How does a binder grip a surface that mixes greasy patches with exposed charges? On this DUF4258 domain-containing protein from Thermodesulfobacteriota, the strands offer Val71, Tyr82 and Ile84 for packing, while nearby loops present Asp51, Arg52 and Arg101, which are costly to bury without polar partners.

Target: MSQLEWIKAIEEGAVEWSAHALKTMFERDISREAVTHVIRTGEVIEEYPEDRPFPSTLILGFWQNKPLHAVTAYDTAGGRLYIITAYAPDERHFQPDWKVRRIK

Starting nanobody: QVQLVESGGGLVQAGGSLRLSCTASGRTDGIFRMAWFRQAPGKEREFLATVMLSFGITYYMDSVKGRFTISRDKGKNTVYLQMDSLKPEDTAVYYCTARALYNGIKQYWGQGTQVTVSS

Predicted structure:
């Protein structure tokens, strides 16, 4: 299962953080611990299986009762998880479940 | 939102080279993946090459590997497709695409640029 592989990558330290993700997380006071928690325990809400070299995934989870989204790509062959970004979804763009995008 | 503009297309003889450019504008700070596709008359759109911007990881379809090179200009929102050893079969409209982070993940497409390779 993909999420079990992601958990293993986190446990082994096989995680790559994009500069964009680290900058966004710093600006928004989101810890690496919060993001890895969301990846381990969250729900996949969007998948992009055609993305190369590794498919992208949007994950919803919660940290201290606050919603977070994480965008990741997973290299199955190398066993490495790439953290593309993380952010708190806002109510202007997502419905109250934080999964369904609002239509403008 | 993001706008993509391709340039550098034109007419070239077989065996020649051409470099395509794709410049992104608008909210470009969230772009994490850019790619090139092409579509020949009467055929389906074909993926060619991609780059994961923050990580510098590239990927090429076998049909163009070794002949085409995707690259980016650091500090600018521009990616390139260097096309060498061109064949008449490479004649197509070439499209740039981007995956961007804006309240989730969004896909953007340019209008395309024509490449014609004469025999």

Every structure and outcome here is computed, with a prediction of the interface standing in for an assay. Numbering is sequential along each chain, not by an antibody convention. Each trial alters the incumbent, the best design so far, and is compared with it.

## Trial 1: Phe55Leu

Phe55Leu, in CDR2, is expected to give a weaker binder. The ring lies against target Glu16, Trp17, Ser18 and Tyr82, whereas leucine reaches only the last two. This patch probably suits a broad, flat side chain. The starting design remains the incumbent.

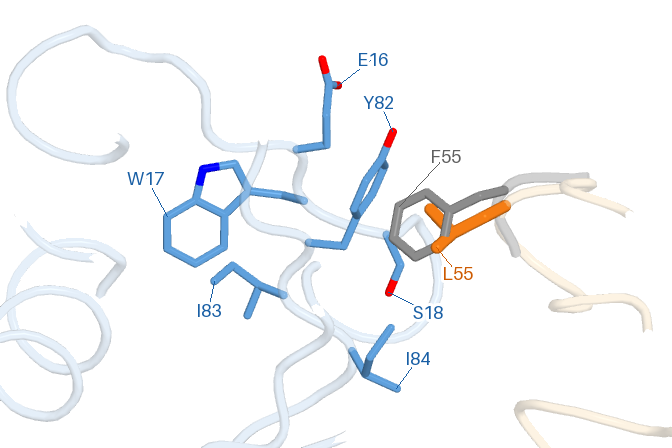
Phe55Leu beside target Glu16, Trp17, Ser18 and Tyr82, with the old side chain gray, the new one orange and target residues blue. Only one of the repeated predictions is pictured each time, with dashes for its possible hydrogen bonds; some don't hold up in repeat predictions, and the text doesn't count them.

## Trial 2: Leu101Ile

With Leu101Ile in CDR3, the design is expected to be a stronger binder and becomes the incumbent. Both side chains contact target Val71 and Thr85, but isoleucine trades Ile84 for Tyr87. Branching nearer the backbone may fit these strands better.

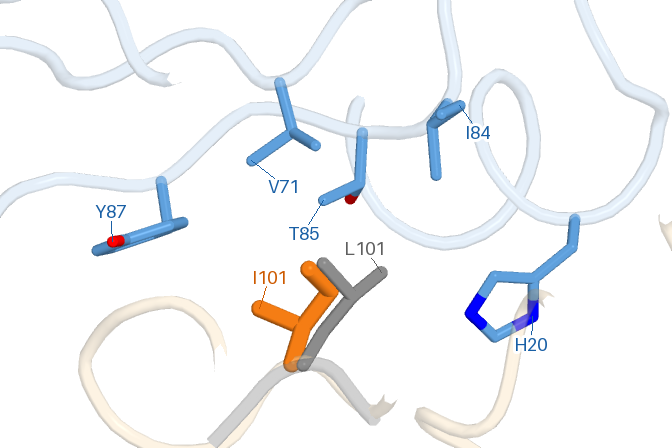
Leu101Ile with target Val71, Ile84, Thr85 and Tyr87.

## Trial 3: Arg99Tyr and Gly104Pro

Together, the CDR3 changes Arg99Tyr and Gly104Pro are expected to make a far weaker binder. Arg99 forms a salt bridge with target Asp51, and the Gly104 backbone hydrogen-bonds to target Tyr87. The variant cannot be docked reliably, so its contacts are unknown. Both changes are dropped.

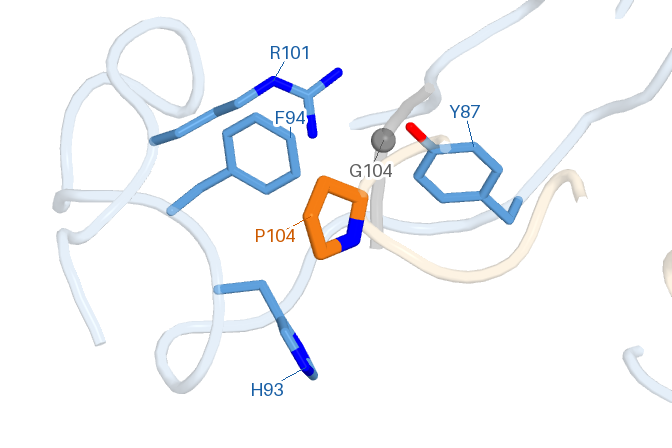
Gly104Pro with target Tyr87, His93, Phe94 and Arg101.

## Trial 4: Gly104Ser

Gly104Ser is expected to be a much weaker binder and is rejected. Serine hydrogen-bonds to target Arg101, but the backbone bond to Tyr87 disappears, as do those from binder Asn103 and Ile105 to Arg101. Glycine probably permits a loop shape that a side chain disturbs.

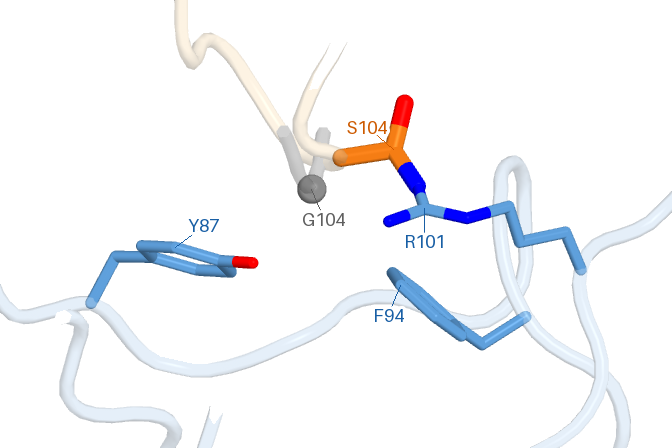
Gly104Ser with target Tyr87, Phe94 and Arg101.

## Trial 5: Arg33Ser and Gly104Ser

Pairing Arg33Ser in CDR1 with Gly104Ser yields a design expected to bind far more weakly, and it is discarded. Arg33 makes a salt bridge to target Asp51 and hydrogen-bonds to Ser56 and the backbones of Arg52 and Phe54. Ser33 holds none of these, and Ser104 only grazes target Arg101. Since Gly104Ser is costly alone, the share due to Arg33Ser is unclear.

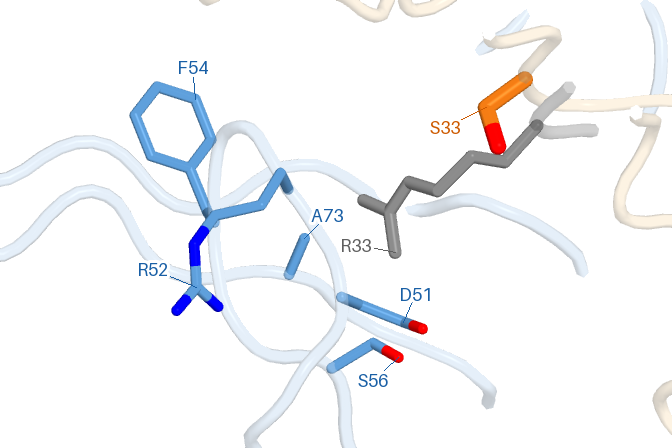
Arg33Ser with target Asp51, Arg52, Phe54 and Ser56.

## Trial 6: Asp29Ile

Asp29Ile, in CDR1, leaves expected binding about level. A backbone hydrogen bond to target His20 gives way to a glancing contact, while binder Ile105 gains a backbone bond to target Tyr48. These shifts may be minor or may offset each other. The incumbent stays.

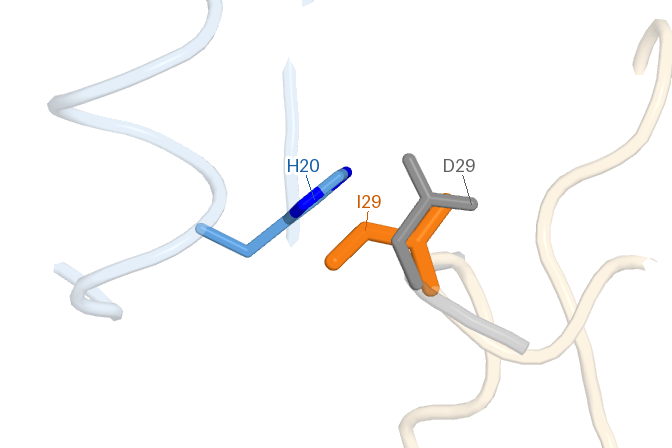
Asp29Ile beside target His20.

## Trial 7: Phe32Trp

The CDR1 change Phe32Trp is expected to bind much like the incumbent and is not adopted. The larger ring keeps target Ile84 and adds Ser56, but neighboring binder Arg33 loses its hydrogen bonds to target Phe54 and Ser56. Extra packing may be paid for in polar contacts.

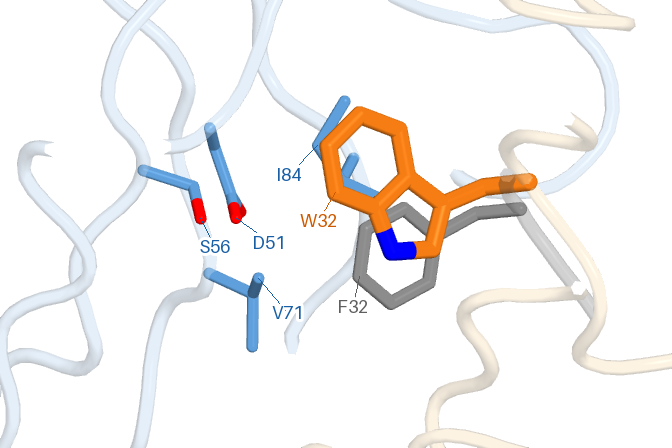
Phe32Trp with target Asp51, Ser56, Val71 and Ile84.

## Trial 8: Asp29Thr

Asp29Thr brings no clear change in expected binding, so Asp29 stays. Threonine, like isoleucine, loses the backbone bond and merely brushes target His20. That charged, polar and greasy residues fare alike suggests a peripheral position.

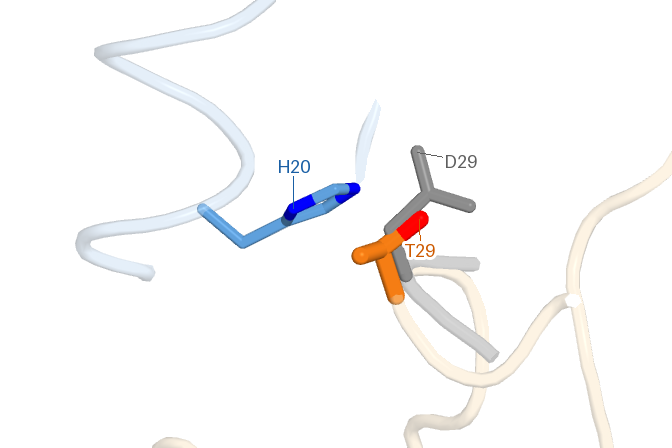
Asp29Thr beside target His20.

## Trial 9: Phe55Met and Tyr59His

Phe55Met with Tyr59His, both in CDR2, is expected to be a far weaker binder and is set aside. Methionine reaches target Ile84 but, like leucine, gives up Glu16 and Trp17. Histidine retains the tyrosine's contacts with target Arg52 and Pro53. Losing the Phe55 ring is a plausible cause, though the pair cannot be separated.

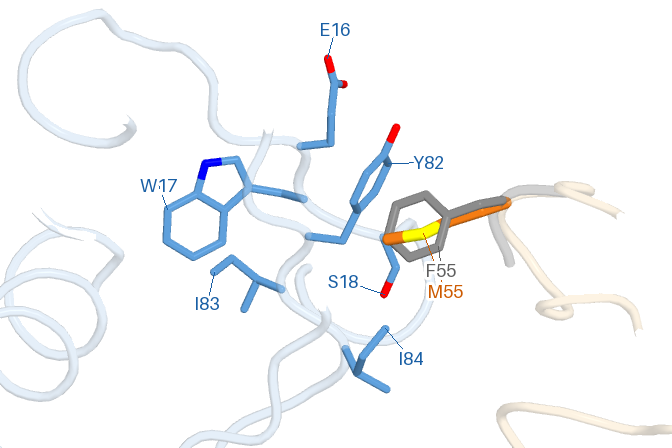
Phe55Met with target Glu16, Trp17, Ser18, Tyr82 and Ile84.

## Trial 10: Arg99Ser and Ile105Thr

Combining Arg99Ser and Ile105Thr in CDR3 is expected to weaken binding greatly, and neither is kept. Serine loses the arginine's hold on target Tyr48 and Asp51. Ile105 rests on target Tyr48 and Val71 and bonds through its backbone to Arg101, whereas threonine only skims Tyr48 and Arg101. Either loss could matter.

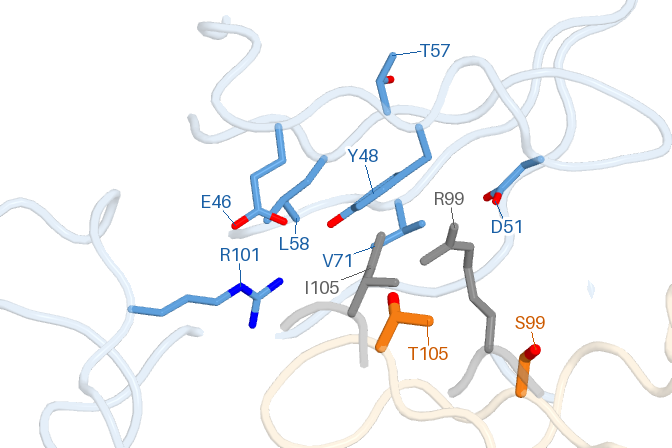
Arg99Ser and Ile105Thr with target Tyr48, Asp51, Val71 and Arg101.

## Trial 11: Ser54Phe

Ser54Phe, in CDR2, is expected to produce a stronger binder and takes over as incumbent. Serine touches target Ser18, while phenylalanine extends to His20 and Ile84. The gain probably comes from covering nonpolar surface that the small side chain cannot reach.

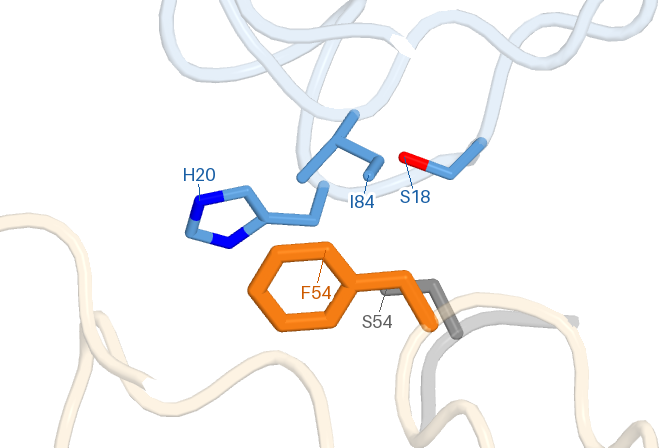
Ser54Phe with target Ser18, His20 and Ile84.

## Trial 12: Tyr102Phe and Gly104Pro

With Tyr102Phe and Gly104Pro in CDR3, the design is expected to be a much weaker binder, so the incumbent stands. Either ring at 102 makes only faint contact. Proline meets target His93, Phe94 and Arg101 but loses the backbone bond to Tyr87, and binder Asn103 loses its bonds to His93 and Arg101. The resemblance to Gly104Ser points toward proline, without isolating it.

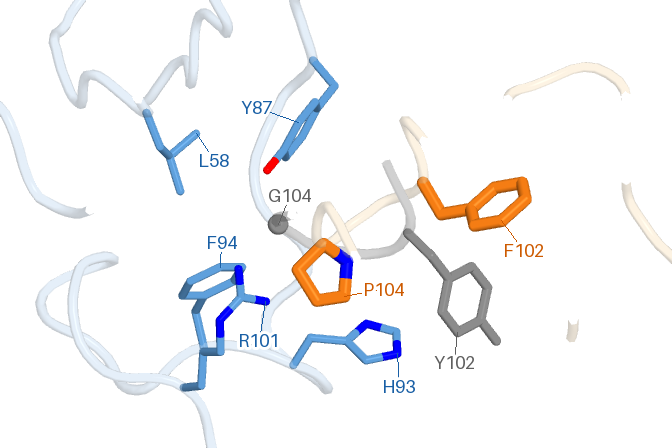
Tyr102Phe and Gly104Pro with target Tyr87, His93, Phe94 and Arg101.

## Trial 13: Asp29Asn and Arg33His

Asp29Asn plus Arg33His, in CDR1, is expected to give a weaker binder and is not retained. Residue 29 stays at the fringe of target His20. Histidine, shorter than arginine and mostly uncharged, keeps only the bond to the target Arg52 backbone. Given the earlier tolerance at 29, the loss of Arg33's salt bridge and other contacts is the likelier cause.

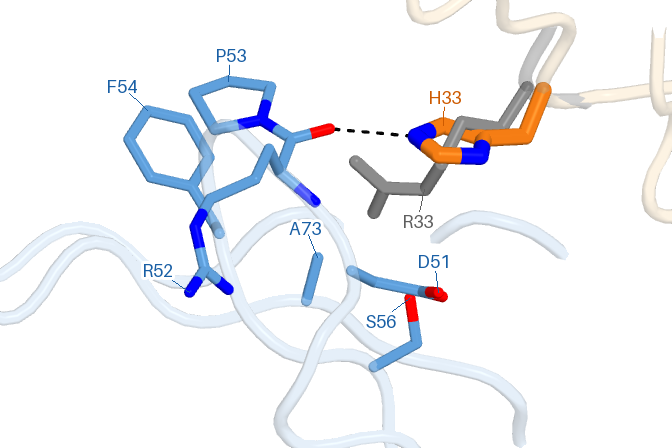
Arg33His with target Asp51, Arg52, Phe54 and Ser56.

## Trial 14: Tyr59Gln

Tyr59Gln is expected to be neither stronger nor weaker as a binder, and Tyr59 remains. Glutamine still lies against target Arg52 and Pro53, and binder Thr50 gains a bond to the Arg52 backbone. An aromatic ring seems optional at this CDR2 position.

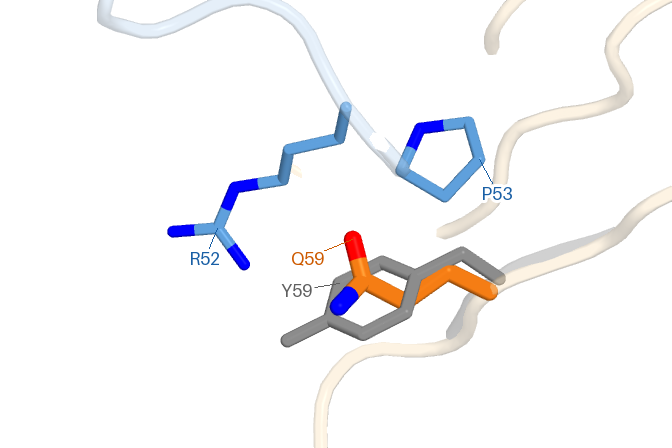
Tyr59Gln with target Arg52 and Pro53.

## Trial 15: Arg99Gly

Arg99Gly is expected to make a far weaker binder and is rejected. Packing against target Tyr48 and the salt bridge to Asp51 vanish, and binder Arg33 also loses its hydrogen bonds to target Arg52, Phe54 and Ser56. This single change suggests that Arg99 both grips the target and supports the polar network around it.

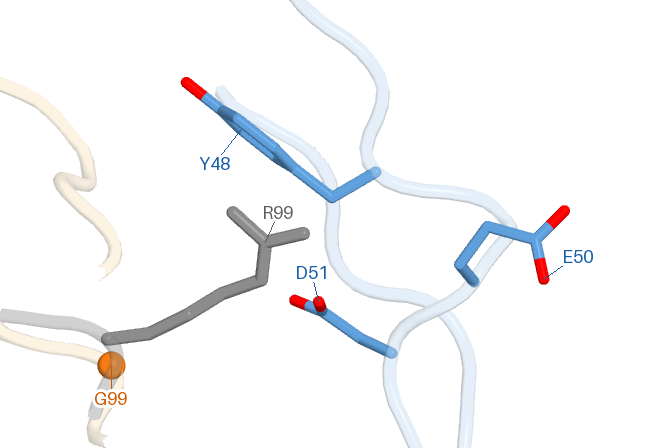
Arg99Gly with target Tyr48, Glu50 and Asp51.

## Trial 16: Gly30Ser and Tyr102Asp

Gly30Ser in CDR1 with Tyr102Asp in CDR3 is expected to be a stronger binder and becomes the incumbent. Tyr102 grazes target Arg101, but neither new residue makes a lasting contact. Binder Ile105 gains backbone bonds to target Glu46 and Tyr48, while binder Asn103 gains packing on Phe94 and loses its bond to His93. CDR3 may settle more favorably, but the contacts do not show which change is responsible.

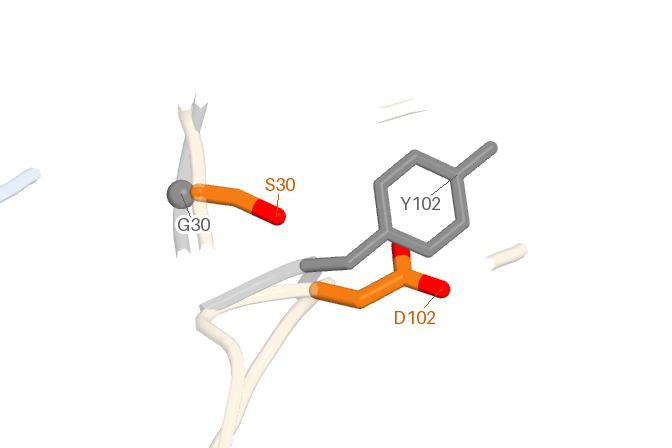
Gly30Ser and Tyr102Asp, with no target residue close enough to draw.

## What the target asks of a binder

The best design carries Gly30Ser, Ser54Phe, Leu101Ile and Tyr102Asp. It has a confidently modelled interface and is expected to be a far stronger binder than the start.

Final nanobody: QVQLVESGGGLVQAGGSLRLSCTASGRTDSIFRMAWFRQAPGKEREFLATVMLFFGITYYMDSVKGRFTISRDKGKNTVYLQMDSLKPEDTAVYYCTARAIDNGIKQYWGQGTQVTVSS

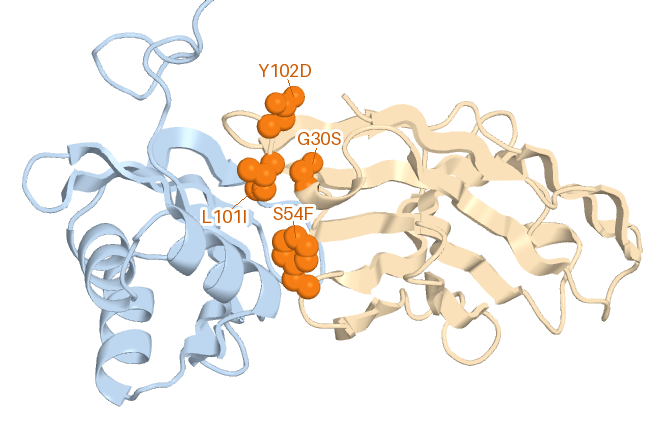
The final complex, with the target pale blue, the binder pale orange and side chains that differ from the start as orange spheres.

The predictions favor long, positive side chains around target Asp51: binder Arg99 and, on less direct evidence, Arg33. On the neighboring surface, they favor binder Phe54 against target His20 and Ile84, Phe55 across Glu16, Trp17, Ser18 and Tyr82, and a branched Ile101 on Val71, Thr85 and Tyr87. They also favor Gly104, within a stretch of CDR3 whose backbone bonds to target Tyr87 and Arg101 and whose Ile105 covers Tyr48 and Val71.

Binder positions 29, 32 and 59 accept some substitutions without clear benefit. The predictions argue against removing either arginine, replacing the ring at 55 with an aliphatic chain, or adding a side chain at 104, even one that makes new contacts.